# Side-chain substitutions in an antibody Fv against a bacterial YopX domain protein

A surface that mixes carboxylates with exposed aromatic and aliphatic groups poses a double problem: a binder must cover the nonpolar patches without burying unpaired charges beside them. The target here, a bacterial YopX protein domain-containing protein, presented such a surface to an antibody Fv. All structures and binding outcomes below were predicted computationally, and none was measured in an experiment.

Target sequence: MFSIWIEAEEWAEGEWDIYDDNTDVIVMFEDGSKWVASFYTYKNIQTLAEKNRQTGECLHGKYFWGSDMLLVDECSRIRIEEVIEHLIIQGDFELLFDKCDERNLDE

Starting Fv: VH: QVQLQESGPGLVKPSQTLSLTCSFSGFSLSSDLDKIGWIRQPSGKGLEWLAYINLFGATRYNPSLKSRLTISKDTSKNQVSLKITSVTAADTAVYFCARFYTRQIEYWGQGTLVTVSS VL: DIQMTQSTSSLSASVGDRVTITCRASQRNDPSLAWYQQKPGKAVKLLIYYLDMLHSGVPSRFSGSGSGTDYTLTISSLQQEDFATYFCQQLYNGTYTFGQGTKLEIK

Here is the predicted structure of the unmutated complex.
């Protein structure tokens, strides 16, 4: 059994477009473990590529790359929960989410 | 050694654009969850988050300041830049560069003072 | 319209004391609440993240807790090097929001 925290739900009203946005998600299990990944909509990748074409990131928007990124059609709570539940059932969850208490940020 | 170092003009005149640069070393941005961003502290006031950018150009801005802020990453250097347009005396502050991971702000620079004055 | 309140702006204590610093947030149990230490002339240090997890290298005398909208940072046995300003932080209403800080002074 798990619960989730969605960063975008903490944003100001009107700042979140579930069809064209990205958000961090924390998954919390009953054993106290916390796991994190980011969710991007397919449309948001196109939006970011166009922004990067003008601002220069990622060879002016010619590519994207992410180790903890999941792509979805919408960043709704319902869809994010469906994806996480499916990943757990498939046995892929731990490959895709970063476990917070095992993160090594030093040197 | 993880290091973040701010570079800024020290003094900026009102109505001008403030430009800041963060140079970082001793770590790599290796995840979309890693971000470089900016926090400021006006004299006698609390901390105020401004913006961050991740490895792939995804940005987030403080909504109250969003119309005046631009954050960008230099693709050829380990540098992140922040611009603040139309500055006033209210923009006088110590500006910190920091490394964000998800929701926490893990490593901070020592800060650079910017004064907006005629 | 941010709502991180540290009701005590300054606190005096002696070496060896148990010290509690309080932060009140808007109306959510926020699993991402963090605590920071700021010393004059030094870089700010992250102490506690995700409410109660110690960041790498932080002494075990520091602990965090909270429920509802009330959060605490506890120093179980104050040391001379703990003289600093402490502030809490959460992500709320579209921004990283910070308490105004509590300055801890050694008697």
């Amino acid at each position: 059994m798990f619960s989730i925290w969605i960063e975008a739900e903490e944003w100001a009203e009107g700042e979140w477009d579930i069809y064209d946005d990205n958000t961090d998600v924390i998954v919390m299990f009953e054993d106290g473990s916390k796991w994190v990944a980011s969710f991007y909509t397919y449309k948001n990748i196109q939006t970011l590529a166009e922004k990067n074409r003008q601002t220069g990131e990622c060879l002016h928007g010619k590519y994207f790359w992410g180790s903890d990124m999941l792509l979805v059609d919408e960043c709704s709570r319902i869809r994010i929960e469906e994806v996480i539940e499916h990943l757990i059932i498939q046995g892929d969850f731990e490959l895709l989410f970063d476990k917070c208490d095992e993160r090594n940020l030093d040197e | 050694q993880v290091q973040l170092q701010e570079s800024g003009p020290g003094l900026v005149k009102p109505s001008q654009t403030l430009s800041l640069t963060c140079s970082f070393s001793g770590f790599s941005l290796s995840s979309d969850l890693d971000k470089i961003g900016w926090i400021r502290q006006p004299s006698g006031k609390g901390l105020e988050w401004l913006a961050y950018i991740n490895l792939f150009g995804a940005t987030r801005y403080n909504p109250s300041l969003k119309s005046r802020l631009t954050i960008s990453k230099d693709t050829s250097k380990n540098q992140v830049s922040l611009k603040i347009t139309s500055v006033t005396a209210a923009d006088t502050a110590v500006y910190f560069c920091a490394r964000f991971y998800t929701r926490q702000i893990e490593y901070w620079g020592q800060g650079t003072l910017v004064t907006v004055s005629s | 319209d941010i709502q991180m309140t540290q009701s005590t702006s300054s606190l005096s204590a002696s070496v060896g004391d148990r010290v509690t610093i309080t932060c009140r947030a808007s109306q959510r149990n926020d699993p991402s609440l963090a605590w920071y230490q700021q010393k004059p002339g030094k870089a700010v240090k992250l102490l506690i993240y995700y409410l109660d997890m110690l960041h790498s290298g932080v002494p075990s005398r520091f602990s965090g807790s909270g429920s509802g909208t009330d959060y605490t940072l506890t120093i179980s046995s104050l040391q001379q090097e703990d003289f600093a300003t402490y502030f809490c932080q959460q992500l709320y209403n579209g921004t990283y929001t910070f308490g105004q800080g509590t300055k801890l002074e050694i008697k």

Binder residues carry the prefix H: (heavy chain) or L: (light chain), and target residues carry none. Numbering is sequential along each chain. Each mutation was made in, and compared with, the best design so far.

## Step 1: L:D30S

L:D30S was expected to hurt binding. The CDR-L1 aspartate had only grazed W5, and the serine variant could not be placed reliably on the target, so contacts did not explain the loss.

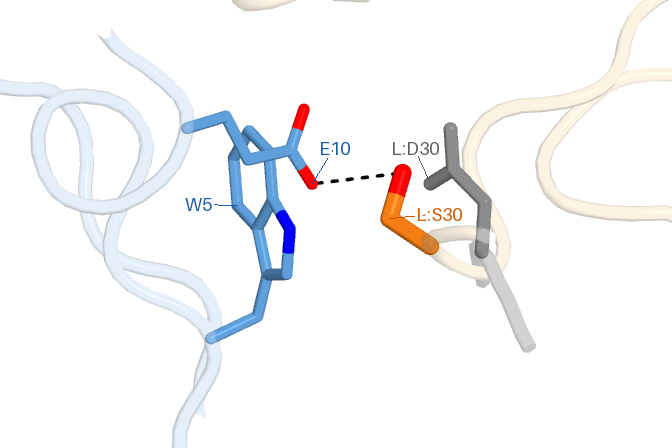
L:D30S near W5 and E10, with the old side chain gray, the new one orange and target residues blue. Only one of the repeated predictions is pictured each time, with dashes for its possible hydrogen bonds; a bond that most other predictions lack is treated as absent in the text.

## Step 2: H:Y101W

H:Y101W left predicted binding about the same and was not kept. In CDR-H3, tyrosine lay against V36 and R103 and hydrogen-bonded to D98 and R103. Tryptophan retained only the packing against R103, its broader ring perhaps compensating for the rest.

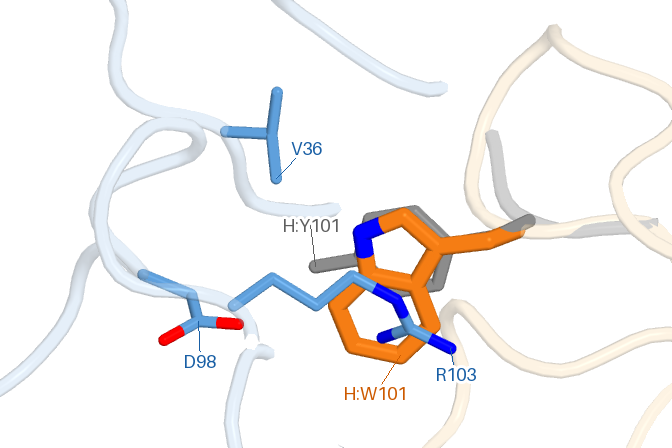
H:Y101W with V36, D98 and R103.

## Step 3: H:G57Y

H:G57Y was expected to hurt severely. The CDR-H2 glycine had hydrogen-bonded to K51 through its backbone, whereas the tyrosine variant gave no trustworthy complex. The loop may have lacked room for a side chain, or required a conformation that favors glycine.

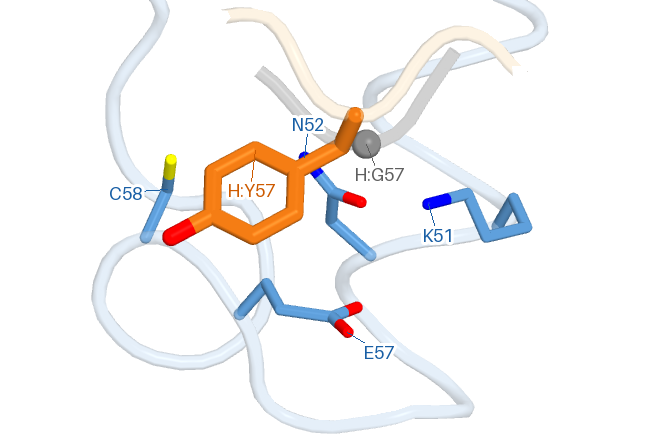
H:G57Y with K51, N52, E57 and C58.

## Step 4: H:G57E

A large penalty was also predicted for H:G57E. The binding geometry was uncertain, leaving the fate of the K51 bond unknown. Beyond adding bulk, glutamate may have brought negative charge too near the target's E57.

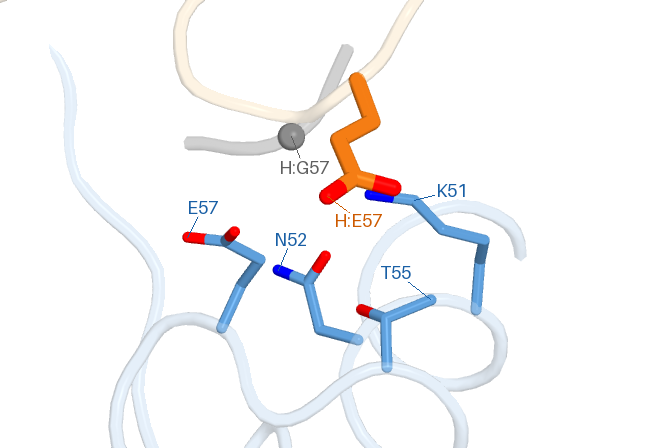
H:G57E with K51, N52, T55 and E57.

## Step 5: H:G57D

H:G57D was expected to hurt, though less severely. Again no dependable structure showed whether the K51 bond survived. Since aromatic and acidic replacements all fared worse, the absence of a side chain probably mattered, and glycine stayed.

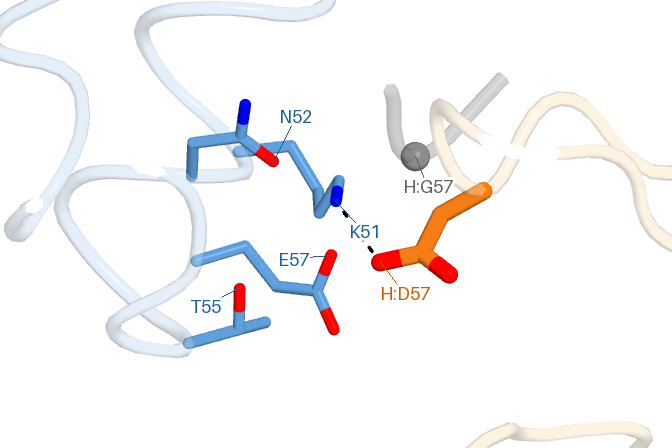
H:G57D with K51, N52, T55 and E57.

## Step 6: H:F56L

H:F56L was expected to help and was carried forward. The CDR-H2 phenylalanine had contacted C58, F64, W65, G66 and M69, with a backbone hydrogen bond to N52. Leucine settled against Y40, F64 and M69, suggesting that a smaller, branched group suited this hydrophobic patch.

The surroundings shifted too. The target's E57 lost its packing with H:I53 but gained a salt bridge to H:K73 and a hydrogen bond to the H:T75 backbone, while nearing the like charge of H:D74.

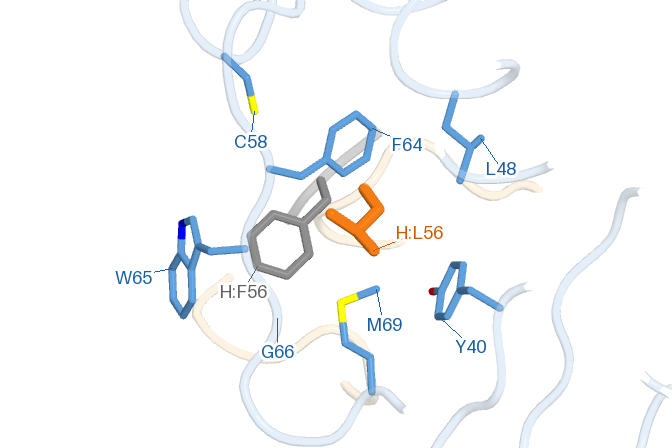
H:F56L among Y40, F64, W65 and M69.

## Step 7: H:D32F

H:D32F was expected to hurt and was set aside. The CDR-H1 aspartate had hydrogen-bonded to S38 and the S67 backbone and touched M69, but lay close to the negative D68. Phenylalanine removed that repulsion and reached Y40, W65, G66 and M69, while H:L56 lost contact with M69. The ring may have crowded a patch that leucine already occupied.

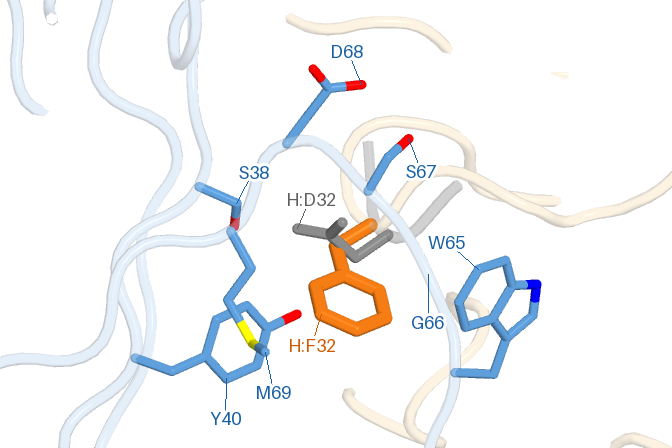
H:D32F with S38, Y40, W65, D68 and M69.

## Step 8: H:Y107W

Little change was expected from H:Y107W, and tyrosine stayed. In the best design so far, this CDR-H3 residue merely brushed L105. Tryptophan found no lasting contact, so its extra surface apparently went unused.

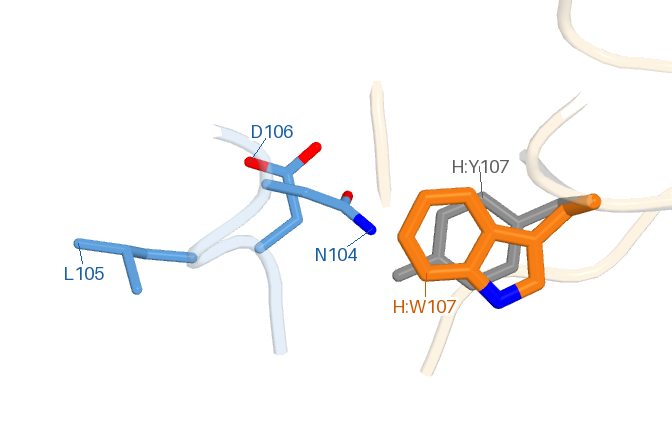
H:Y107W near N104, L105 and D106.

## Step 9: L:S56D

L:S56D was predicted to be neutral and was not adopted. The CDR-L2 serine had no stable partner at this stage, whereas aspartate formed a salt bridge with R103. The cost of desolvating the pair, or the accompanying loss of L:Y50 packing against I26, may have cancelled any gain.

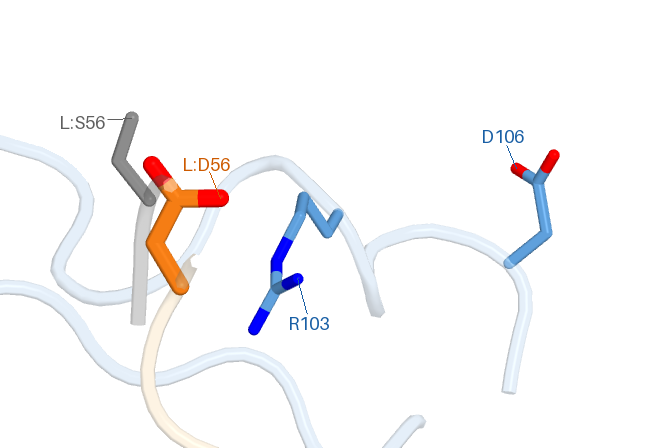
L:S56D near R103 and D106.

## Step 10: H:D32A

H:D32A was expected to help, and it joined H:F56L in the best design so far. Alanine gave up the aspartate's S38 hydrogen bond and M69 contact but touched Y40. Its backbone and that of H:S30 both hydrogen-bonded to the S67 backbone. Phenylalanine had also allowed this pairing and removed the charge beside D68, so alanine's advantage probably lay in doing so with little bulk.

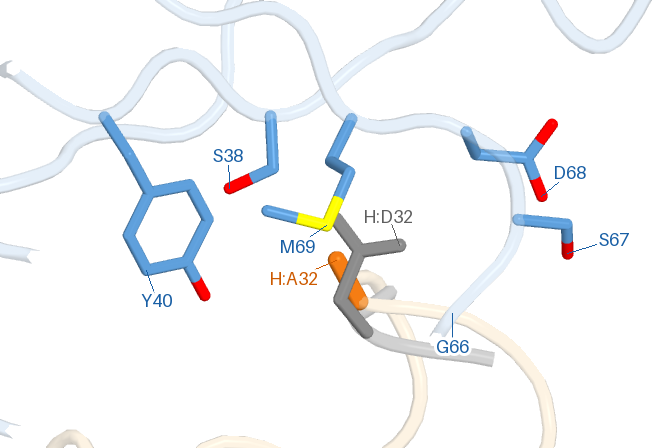
H:D32A with S38, Y40, S67 and D68.

## Step 11: L:Y92G

L:Y92G was expected neither to help nor to hurt, and was not retained. Tyrosine and glycine alike made only glancing contact with E10, suggesting that this CDR-L3 ring contributed little.

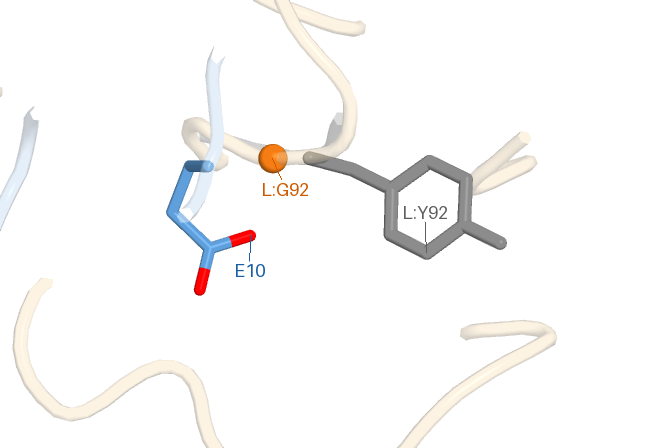
L:Y92G beside E10.

## Step 12: H:S30M

Predicted binding hardly moved with H:S30M, so serine remained. Either residue rested against W65 and bonded to S67 through the main chain, an interaction that needed no longer side chain in CDR-H1.

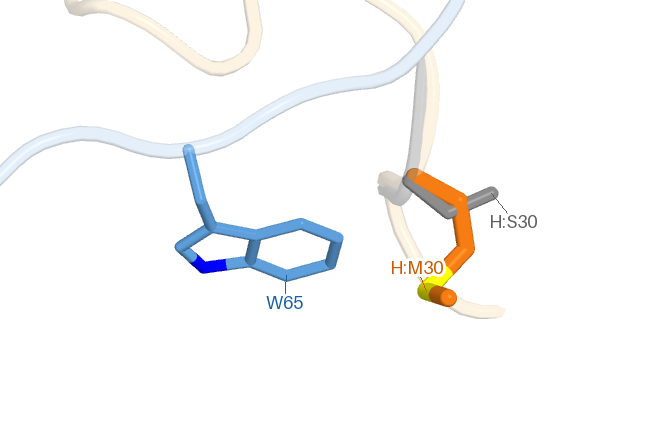
H:S30M beside W65.

## Step 13: H:D34E

H:D34E made no appreciable predicted difference and was dropped. Neither acid held a steady target contact from CDR-H1 in this comparison. New packing elsewhere, against W11 and L48, brought no evident benefit.

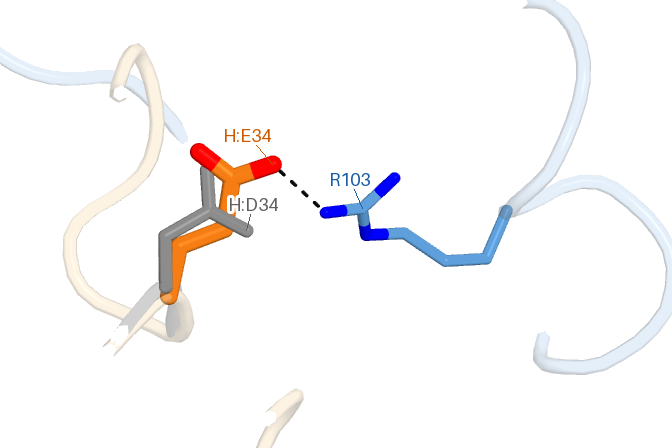
H:D34E near R103.

## Step 14: L:D30R

L:D30R was expected to hurt. Arginine formed a salt bridge with E10 where aspartate had only skimmed W5, so direct contacts did not account for the result. Because serine had also fared worse, the retained aspartate may have supported the shape of CDR-L1.

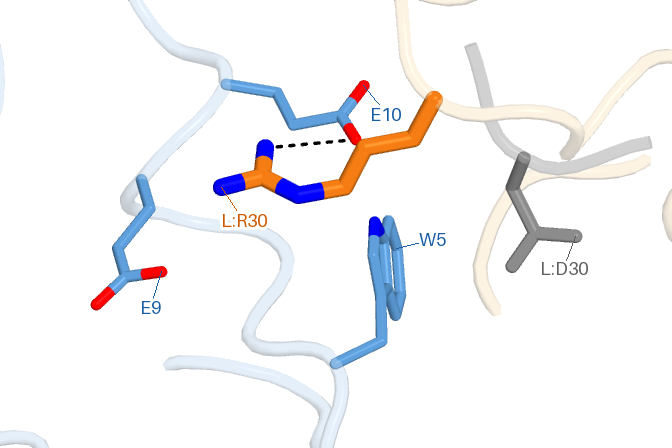
L:D30R with W5, E9 and E10.

## Step 15: H:R103V

H:R103V was expected to help and was kept. The CDR-H3 arginine had lain against W5 and I26 without forming a salt bridge to the target. Valine touched only W5, while L:N29 gained a hydrogen bond to W5, H:W49 met W11 and H:A58 met L48. A compact nonpolar group plausibly spared the cost of burying a charge and let neighboring residues approach.

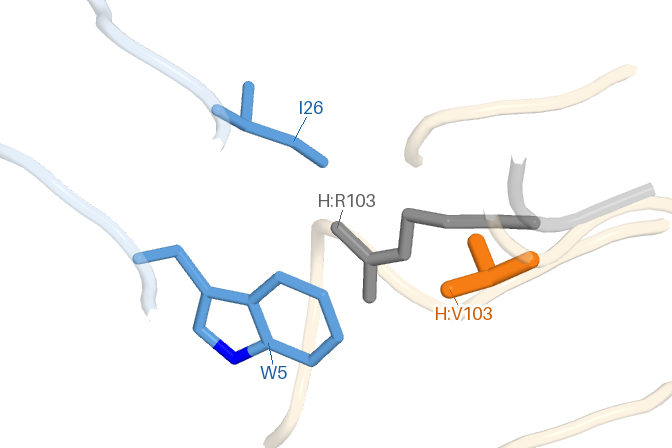
H:R103V with W5 and I26.

## Step 16: H:Y52N

No real effect on binding was expected from H:Y52N, which was not carried forward. The CDR-H2 tyrosine had hydrogen-bonded to E7, whereas the shorter asparagine made no persistent contact. That bond therefore appeared dispensable.

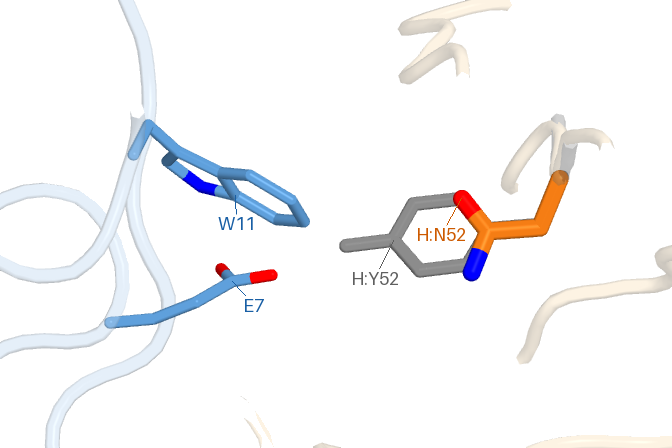
H:Y52N near E7 and W11.

## Step 17: H:N54H

H:N54H left expected binding essentially unchanged, and asparagine stayed. Its hydrogen bond from CDR-H2 to Y40 gave way to marginal histidine contacts with N22 and Y40, and H:L55 lost its packing against W65. The contacts did not reveal why these losses were tolerated.

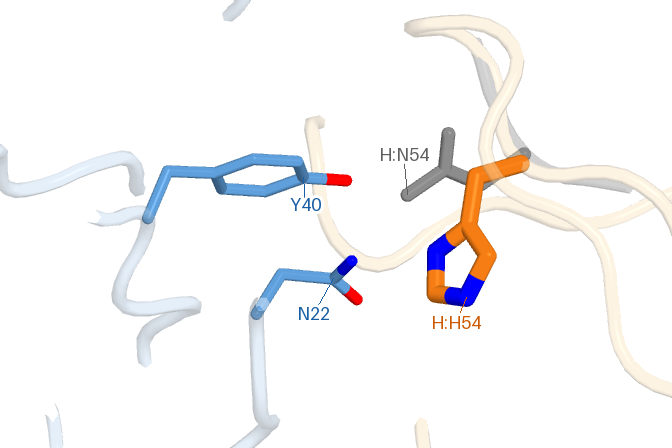
H:N54H with N22 and Y40.

## H:D32A/H:F56L/H:R103V and the preferences of the site

The best design overall combined H:D32A/H:F56L/H:R103V and was predicted to bind far better than the start, with a confidently modelled interface.

Final Fv: VH: QVQLQESGPGLVKPSQTLSLTCSFSGFSLSSALDKIGWIRQPSGKGLEWLAYINLLGATRYNPSLKSRLTISKDTSKNQVSLKITSVTAADTAVYFCARFYTVQIEYWGQGTLVTVSS VL: DIQMTQSTSSLSASVGDRVTITCRASQRNDPSLAWYQQKPGKAVKLLIYYLDMLHSGVPSRFSGSGSGTDYTLTISSLQQEDFATYFCQQLYNGTYTFGQGTKLEIK

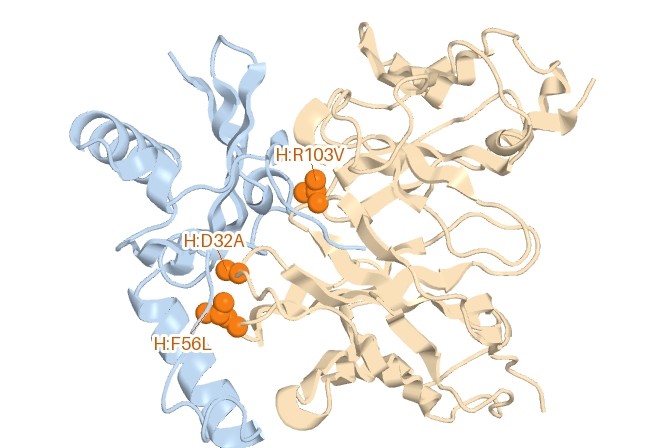
The final complex, with the target pale blue, the binder pale orange and the side chains of H:D32A/H:F56L/H:R103V as orange spheres.

In the modelled interface, H:L33 covered V36, A37 and S38, H:L55 and H:L56 occupied the patch around F64 and W65, and H:V103 and L:L91 met W5. Backbone hydrogen bonds engaged S67, K51 and E10. Salt bridges joined H:K35 to D24, H:R60 to D21 and H:E106 to R103, although these pairs were never varied.

The predictions favored compact nonpolar side chains at the key positions: H:A32 beside the acidic D68, H:L56 against Y40, F64 and M69, and H:V103 against W5. They also favored keeping H:G57 and L:D30. They disfavored an acid or a large ring in place of H:A32, every side chain tried in place of H:G57, and arginine against W5 and I26. Larger peripheral residues and added light-chain salt bridges brought no predicted gain, suggesting that close fit mattered more here than additional contacts.